Client: My target is a post-transcriptional regulator from Bacillales: MPEHELMQCIEELCNSKAREFRMYGYENVTGEQVWACVSENYRRGWPRLNRLVNDIISLKANRFMNWLMLSVYKDDDDKNEKK

My starting design is an antibody Fv: VH: DVQLQESGPSLVKPSQTLSLTCSVTGDSVTRKSWSWIRKFPGNRLEYMGFVLTSGTIFYNPSLKSRISITRDTSKNQYYLDLNSVTTEDTATYYCANARLTYWGQGTLVTVSA VL: DIVLTQSPATLSVTPGNSVSLSCRASQSIGNRVHWYQQKSHESPRLLIKYASTRISGIPSRFSGSGSGTDFTLSINSVETEDFGMYFCQQVRDVPFTFGGGTKLEIK

This is the structural model for those sequences.
């Protein structure tokens, strides 16, 4: 599969997952956020396609939202709160 | 030092919209994530929802799309709107950061005819 | 939603004695529990995050333990300023639910 077709497929899957989360009542969720959440563990290497697709499809809204909260607070929270 | 203060009506009639303001001092409202919490008579606490710095929002499904949380950068405030209230929405309402390390003082809102 | 059950509902203690407050979750939540104190006419105050990590500024007489479904907040040598309500909260799944509270009062 050409690399550009793979990236388009990933984008479409992540956008579809983001739409699913918006249906559960999470506002302003984007496919880019979904990809950032799923791909965090890929720093040491990309998985096979079937696992990559499964990681996107199986992502649950509560895990995603909890990941967002931890990521947002991890970088800024102690500095800004102690100011 | 971040400080939070709720303001709004103490009495709201059934079927109306409950609207509360949280005034934030000591930081920009866009640099932290914020939440609304309420405490019912009988000491039951409910996490109503939050808005992240990115603008991503979660609403507790128990509120069934009656809830809206918004921010106003120019006033350094964020808001709670809860529409179609009933007497069961009578509670003390708190604003807080999303991690619940800073809390406002709380404001009692009574829903009564 | 994950239900948290706190016991006892009320706990009477003489200052200087030690107490343990229980929080039980309806399903396994790992260490994803926080503990709050709320004194009369005050807002809640975070004491312990993630079952056992004490927040900066909280006296060392407060400690938390447990994992899975059973969690405990311990207060060694209760002081008079410790009386009030104590709540646990799960932070595994949104919405983050709270227990019903334990009232700590003077014996």
């Amino acid at each position: 599969m050409p690399e550009h077709e793979l990236m388009q497929c990933i984008e479409e899957l992540c956008n579809s997952k983001a739409r699913e989360f918006r249906m559960y009542g999470y506002e302003n969720v984007t496919g880019e956020q979904v990809w950032a959440c799923v791909s965090e563990n890929y720093r040491r290497g990309w998985p096979r396609l079937n696992r990559l697709v499964n990681d996107i499809i199986s992502l649950k809204a509560n895990r995603f939202m909890n990941w967002l909260m931890l990521s947002v607070y991890k970088d800024d929270d102690d500095k800004n709160e102690k100011k | 030092d971040v400080q939070l203060q709720e303001s709004g009506p103490s009495l709201v009639k059934p079927s109306q919209t409950l609207s509360l303001t949280c005034s934030v001092t000591g930081d920009s409202v866009t640099r932290k994530s914020w939440s609304w919490i309420r405490k019912f008579p009988g000491n039951r606490l409910e996490y109503m929802g939050f808005v992240l710095t990115s603008g991503t929002i979660f609403y507790n499904p128990s509120l069934k799309s009656r809830i809206s949380i918004t921010r106003d950068t120019s006033k350094n405030q964020y808001y709670l709107d809860l529409n179609s209230v009933t007497t069961e929405d009578t509670a003390t309402y708190y604003c807080a950061n999303a991690r619940l390390t800073y809390w406002g003082q709380g404001t009692l809102v009574t829903v009564s005819a | 939603d994950i239900v948290l059950t706190q016991s006892p509902a009320t706990l009477s203690v003489t200052p200087g004695n030690s107490v343990s407050l229980s929080c039980r979750a309806s399903q396994s939540i790992g260490n994803r529990v926080h503990w709050y104190q709320q004194k009369s006419h005050e807002s809640p105050r975070l004491l312990i995050k993630y079952a056992s990590t004490r927040i900066s500024g909280i006296p060392s007489r407060f400690s938390g333990s447990g994992s899975g479904t059973d969690f405990t907040l311990s207060i060694n040598s209760v002081e008079t300023e410790d009386f009030g309500m104590y709540f646990c909260q799960q932070v595994r799944d949104v919405p983050f639910t709270f227990g019903g509270g334990t009232k700590l009062e003077i014996k």

How does it sit?

Consultant: The structures and effects on binding all come from computation, not experiment. Numbering runs sequentially along each chain.

CDR-H2 supplies most of the interface. Heavy Phe50 and Leu52 cover the target's helical Met65, Leu68 and Met69, while heavy Gly55 through Tyr59 follow its loop from Tyr26 to Asn28. Heavy Arg99 meets target Tyr73, and CDR-L3 reaches target Asn66 and Met69.

Client: I only have budget for mutants predicted to improve binding. Does heavy I57M qualify?

Consultant: Heavy Ile57 shares a backbone hydrogen bond with target Glu27. The mutant doesn't qualify; predicted binding is flat. Methionine rests against that glutamate instead, apparently an even trade.

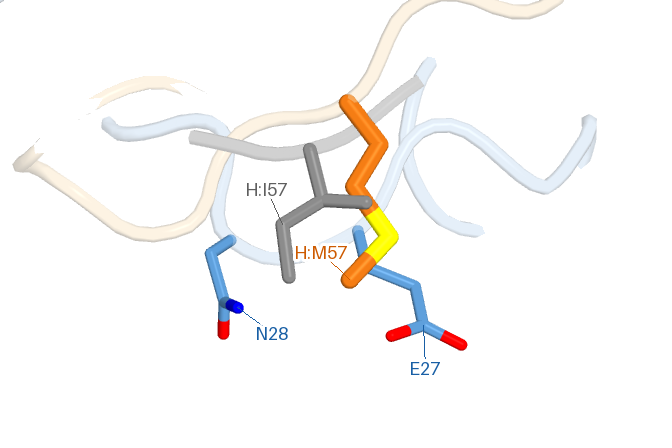
Heavy I57M beside target Glu27 and Asn28, with the old side chain gray, the new orange and the target's residues blue. These views use one predicted model apiece and draw its polar contacts as dashes; some don't hold up in repeat predictions, and the text doesn't count them.

Client: What consequence does heavy T53V/S54Q/R99Y have for binding?

Consultant: Heavy Thr53 has no steady contact, Ser54 grazes target Gln33, and heavy Arg99 leans on target Tyr73. Predicted binding becomes weaker. No reliable pose emerges, so the cause is unclear.

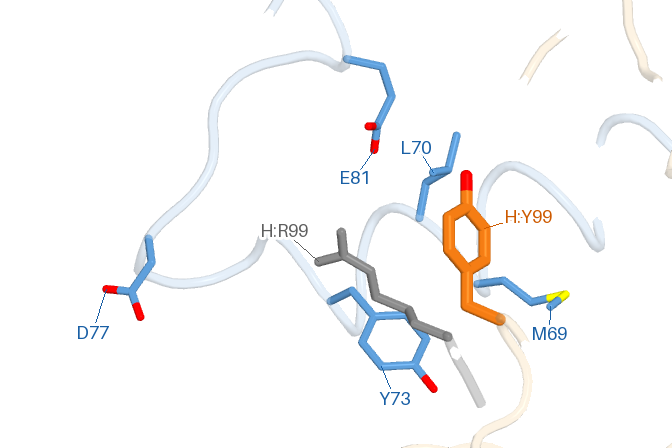
Heavy R99Y near target Tyr73 and Asp77.

Client: Is heavy S33R/T56F with light V94L expected to enhance or reduce affinity?

Consultant: Heavy Thr56 hydrogen-bonds to target Asn28 and Gln33 and touches Leu68; the other two only skim the target. Expect reduced affinity. The pose is uncertain, though three larger side chains may crowd the interface.

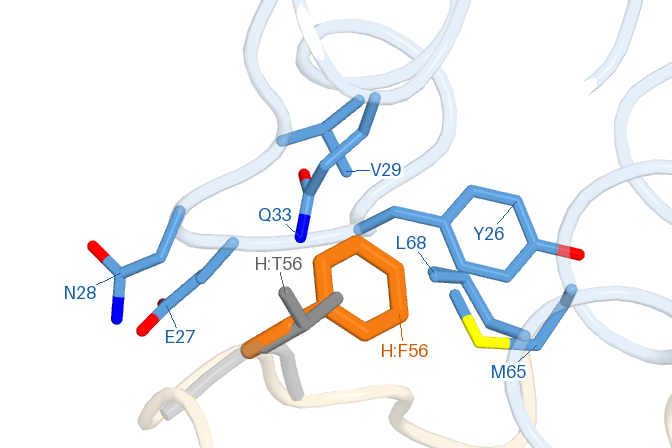
Heavy T56F, laid onto the earlier pose, near target Asn28, Gln33 and Leu68.

Client: Does heavy S33A/F58L/Y102P earn a place in my budget?

Consultant: Heavy Ser33 brushes target Val72, heavy Phe58 contacts target Tyr26, and heavy Tyr102 has no steady partner. It doesn't; modelled binding is level. Alanine settles against target Val72 and leucine adds target Met65, without evident net benefit.

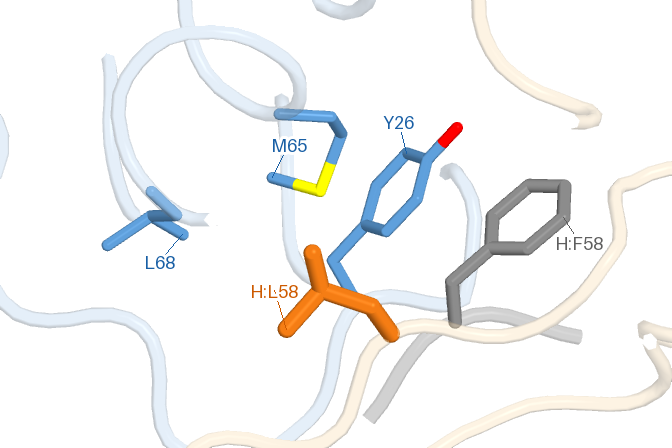
Heavy F58L beside target Tyr26 and Met65.

Client: What does light D93G do to binding?

Consultant: Light Asp93 grazes target Asn62 and Asn66. Predicted binding is essentially unchanged. Glycine skims target Met69 and the pose shifts, with CDR-H2 gains and losses that may cancel.

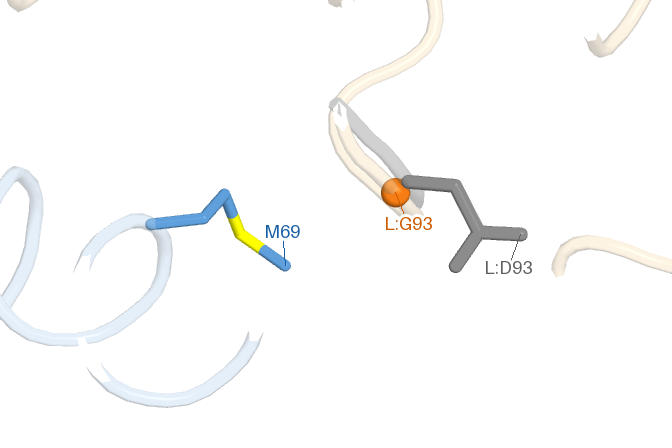
Light D93G near target Met69, with the old binder laid onto the new pose.

Client: Should light R32D raise or lower affinity?

Consultant: Light Arg32 just reaches target Leu70. Neither is expected. Aspartate finds no steady partner, suggesting that charge matters little here.

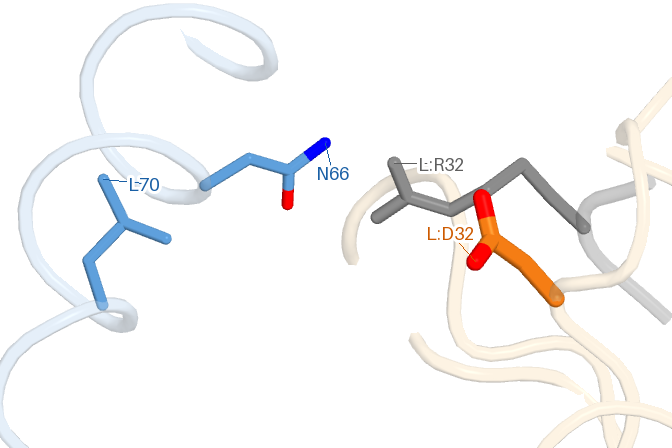
Light R32D near target Asn66 and Leu70.

Client: Is heavy D27N/Y59H/A98L worth funding?

Consultant: Heavy Asp27 has no steady contact, Tyr59 lies against target Glu27, and heavy Ala98 brushes target Met69 and Tyr73. No; computed binding is flat. Leucine covers target Met69, Val72 and Tyr73, but histidine's looser contact with target Glu27 may offset that.

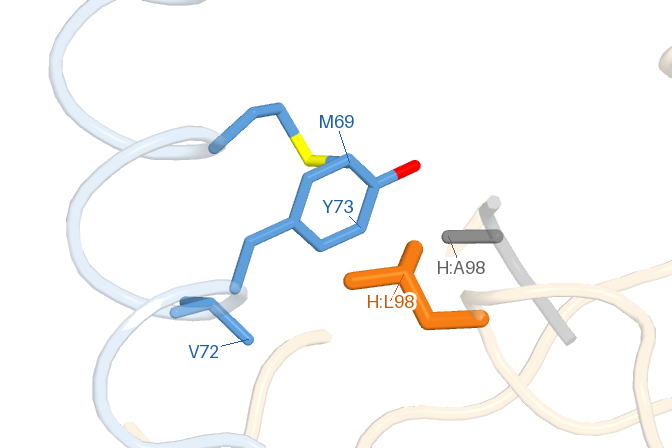
Heavy A98L beside target Met69, Val72 and Tyr73.

Client: What follows from heavy L52D/A98F with light D93G?

Consultant: Heavy Leu52 sits on target Leu68; the other two make glancing contacts. Predicted binding weakens, with no dependable pose. A charge against a hydrophobic patch could be costly, as could phenylalanine's bulk.

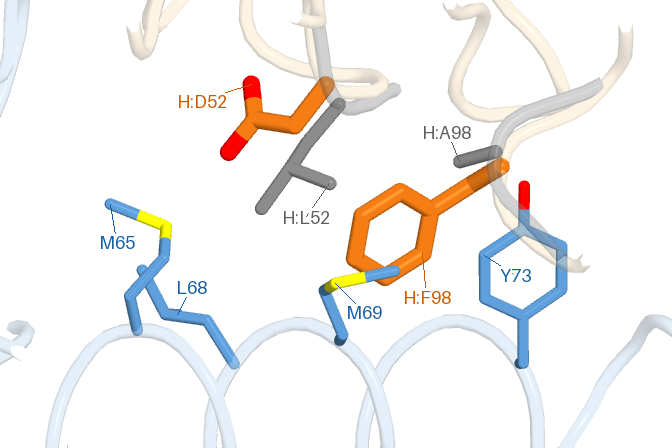
Heavy L52D/A98F, laid onto the earlier pose, near target Leu68, Met69 and Tyr73.

Client: Is heavy K32R/T56V/R99K expected to be enhancing or reducing?

Consultant: Heavy Lys32 lacks a steady partner, Thr56 hydrogen-bonds to target Asn28 and Gln33, and heavy Arg99 touches target Tyr73. Expected to be enhancing, so this becomes the working design. Valine nestles against target Val29, Met65 and Leu68. Lysine contacts target Val72 and Tyr73 and forms a salt bridge with Asp76, which the new arginine grazes. Both nonpolar fit and charge pairing may help, but neither is isolated.

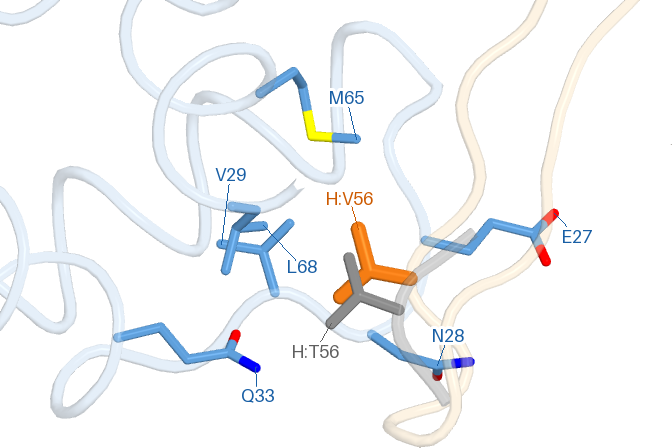
Heavy T56V among target Val29, Met65 and Leu68.

Client: Does heavy F50Y/I57R/A98L qualify for my budget?

Consultant: Heavy Phe50 spans target Met65 and Met69, heavy Ile57 touches target Glu27, and heavy Ala98 now meets target Met69. It doesn't; predicted binding goes down. Arginine gains a salt bridge to target Glu27 and leucine adds packing, but tyrosine loses target Met65. Its hydroxyl may suit the methionine patch poorly.

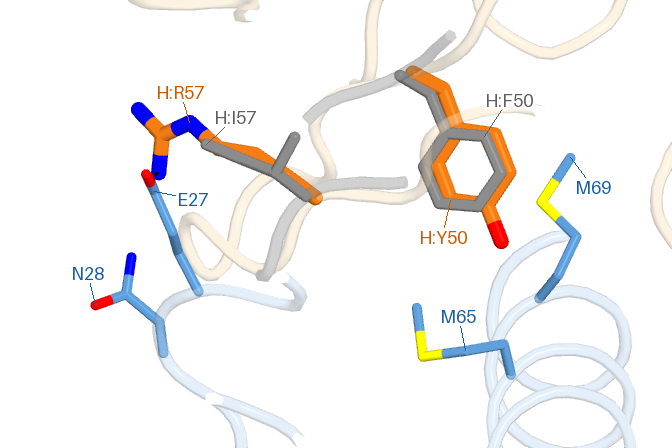
Heavy F50Y/I57R near target Glu27, Met65 and Met69.

Client: How does heavy T53S with light V91I/F96P affect binding?

Consultant: Heavy Thr53 has no steady contact; light Val91 touches target Tyr73, and light Phe96 target Met69 and Tyr73. Predicted binding becomes stronger, and all three join the working design. Isoleucine keeps target Tyr73 and proline keeps Met69. Light Asp93 now meets target Asn66, and light Val94 target Met65 and Met69, so CDR-L3 may seat better overall.

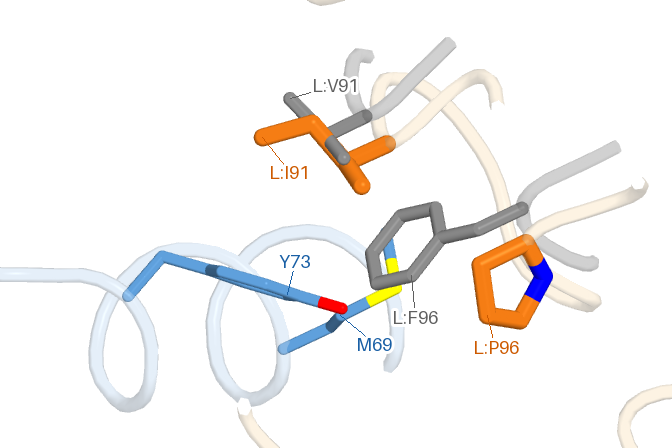
Light V91I/F96P beside target Met69 and Tyr73.

Client: Would heavy S33M enhance or reduce affinity?

Consultant: Heavy Ser33 now rests on target Val72. It is expected to reduce it. Methionine keeps that contact, but heavy Ser54 loses its hydrogen bond to target Gln33. The bulk may disturb CDR-H2, outweighing a new salt bridge from heavy Lys99 to target Asp77.

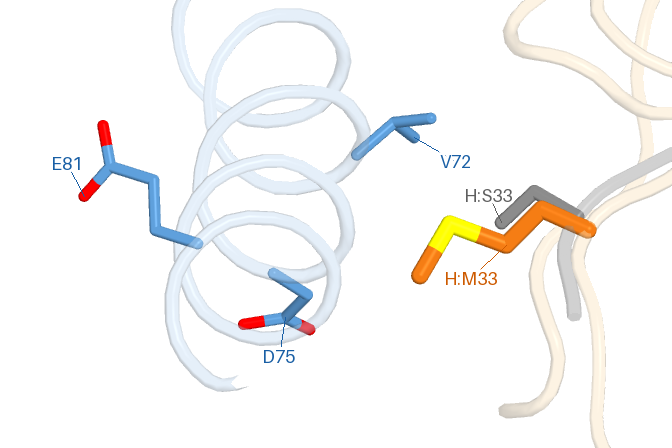
Heavy S33M beside target Val72.

Client: Should I spend on heavy R31K/S33L/I57T?

Consultant: Heavy Arg31 lacks a steady partner, Ser33 touches target Val72, and heavy Ile57 both packs against and hydrogen-bonds to target Glu27. No; modelled binding falls. Threonine keeps only the backbone bond, and leucine reaches nothing new. Lost packing or crowding could be responsible.

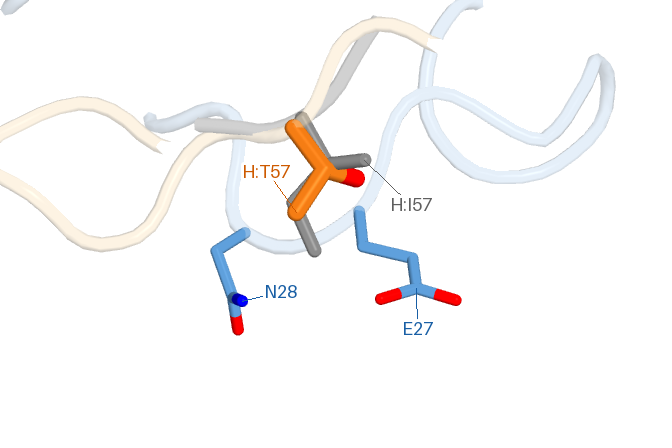
Heavy I57T beside target Glu27 and Asn28.

Client: What is the consequence of heavy S33F?

Consultant: Again, the serine sits against target Val72. Computed binding becomes weaker. Phenylalanine holds that contact, but heavy Phe50 loses target Met69, suggesting too little room for another ring.

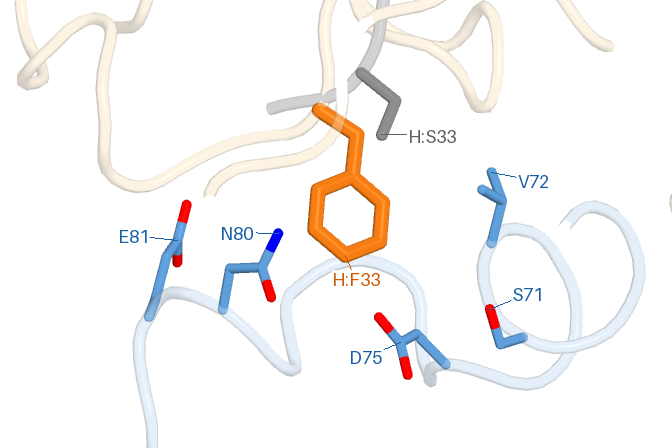
Heavy S33F near target Ser71 and Val72.

Client: Which way should heavy S33N/F50L/F58Y move affinity?

Consultant: The serine meets target Val72, both phenylalanines touch target Met65, and heavy Phe50 also covers target Met69. Downward, by prediction. Asparagine retains its contact, but leucine loses target Met65 and tyrosine only grazes it. Uncovering that methionine plausibly contributes.

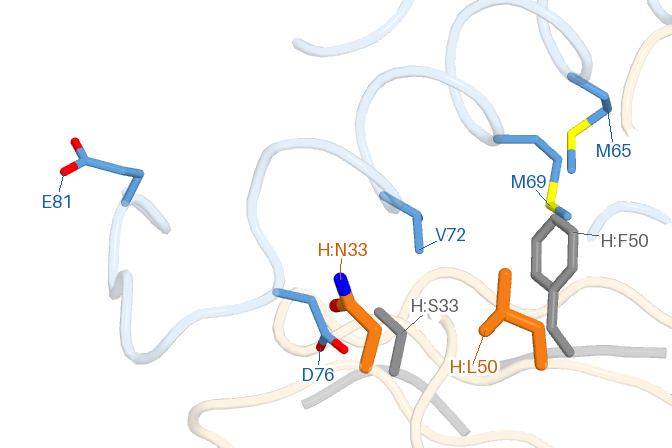
Heavy S33N/F50L near target Met65, Met69 and Val72.

Client: Does heavy R31Y/V56L with light R92G make the budget?

Consultant: Heavy Val56 lies against target Val29 and Leu68; the arginines make little or no contact. It doesn't; predicted binding drops. Leucine reaches further, to target Phe64 and Met65, but hydrogen bonds to target Glu27 and Gln33 disappear. It may wedge CDR-H2 away.

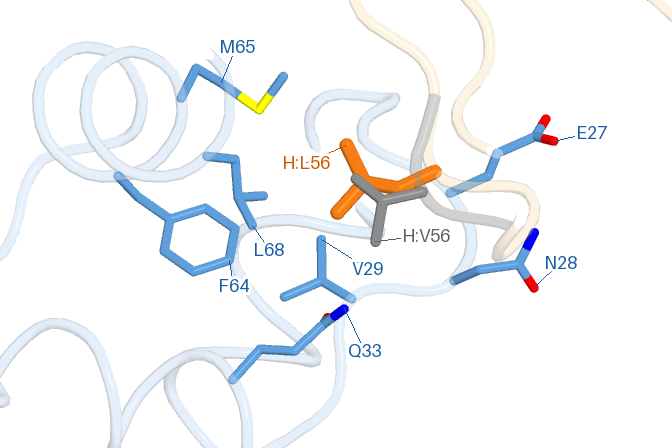
Heavy V56L among target Val29, Phe64 and Leu68.

Client: What happens with heavy S33E/S53F and light D93E?

Consultant: Heavy Ser33 touches target Val72, heavy Ser53 has no steady partner, and light Asp93 hydrogen-bonds to target Asn66. Modelled binding weakens. The pose shifts, and that bond and the backbone bond to target Glu27 are lost. New light-chain contacts with target Asp76 and Asp77 apparently cannot compensate.

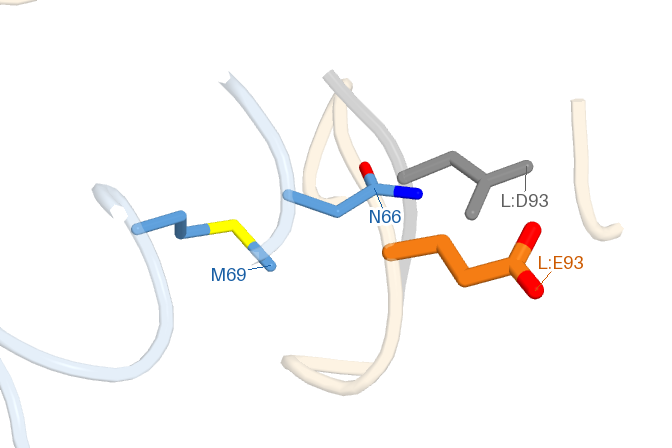
Light D93E beside target Asn66 and Met69.

Client: Is heavy A98L alone expected to be enhancing or reducing?

Consultant: Heavy Ala98 now only brushes target Val72 and Tyr73. Expected to be strongly enhancing, so it joins the working design. Leucine presses against both, probably filling a hydrophobic gap. Earlier, its companion mutations or different surroundings may have masked the benefit.

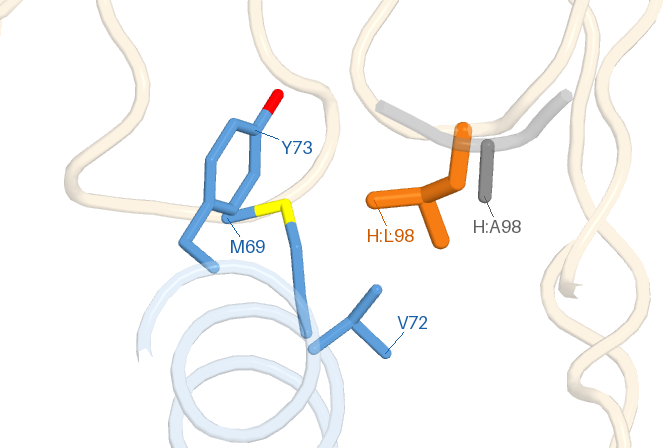
Heavy A98L beside target Val72 and Tyr73.

Client: Which design comes out best overall?

Consultant: The one carrying heavy K32R/T53S/T56V/A98L/R99K and light V91I/F96P: VH: DVQLQESGPSLVKPSQTLSLTCSVTGDSVTRRSWSWIRKFPGNRLEYMGFVLSSGVIFYNPSLKSRISITRDTSKNQYYLDLNSVTTEDTATYYCANLKLTYWGQGTLVTVSA VL: DIVLTQSPATLSVTPGNSVSLSCRASQSIGNRVHWYQQKSHESPRLLIKYASTRISGIPSRFSGSGSGTDFTLSINSVETEDFGMYFCQQIRDVPPTFGGGTKLEIK

It is predicted to bind far better than the start, with moderate confidence in the modelled interface.

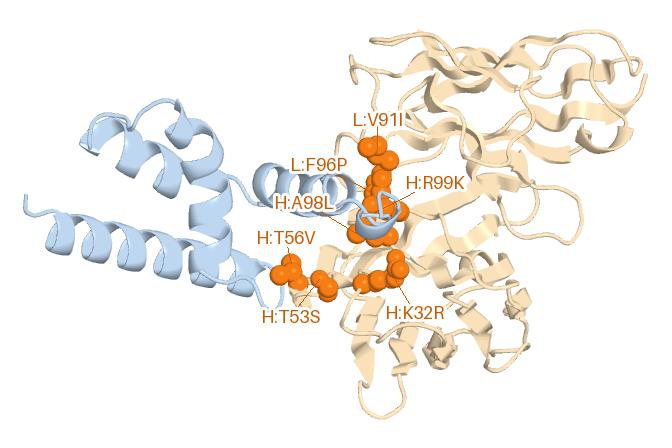
The final complex, with the target pale blue, the binder pale orange and side chains that differ from the start as orange spheres.

Client: So what does this target want from a binder?

Consultant: The predictions favor well-fitted hydrophobic cover over its helical Met65, Leu68, Met69, Val72 and Tyr73. Heavy Leu98 has the clearest individual support. Heavy Phe50, Leu52, Val56 and Phe58 and light Ile91, Val94 and Pro96 complete that surface, though their evidence comes from contacts and grouped mutations.

Around it, they favor polar anchors: the backbone of heavy Gly55 and Ile57 against target Asn28 and Glu27, heavy Ser54 to target Gln33, light Asp93 to target Asn66, and heavy Lys99, which ends up hydrogen-bonded to the backbone of target Val72 and Asp75.

They also favor a small residue at heavy 33, since every mutant with something larger than serine there fares worse. More tentatively, they argue against replacing heavy Phe50, putting a charge at heavy 52, or exceeding valine's size at heavy 56. Extra salt bridges appear to be a poor trade when existing packing or hydrogen bonds give way.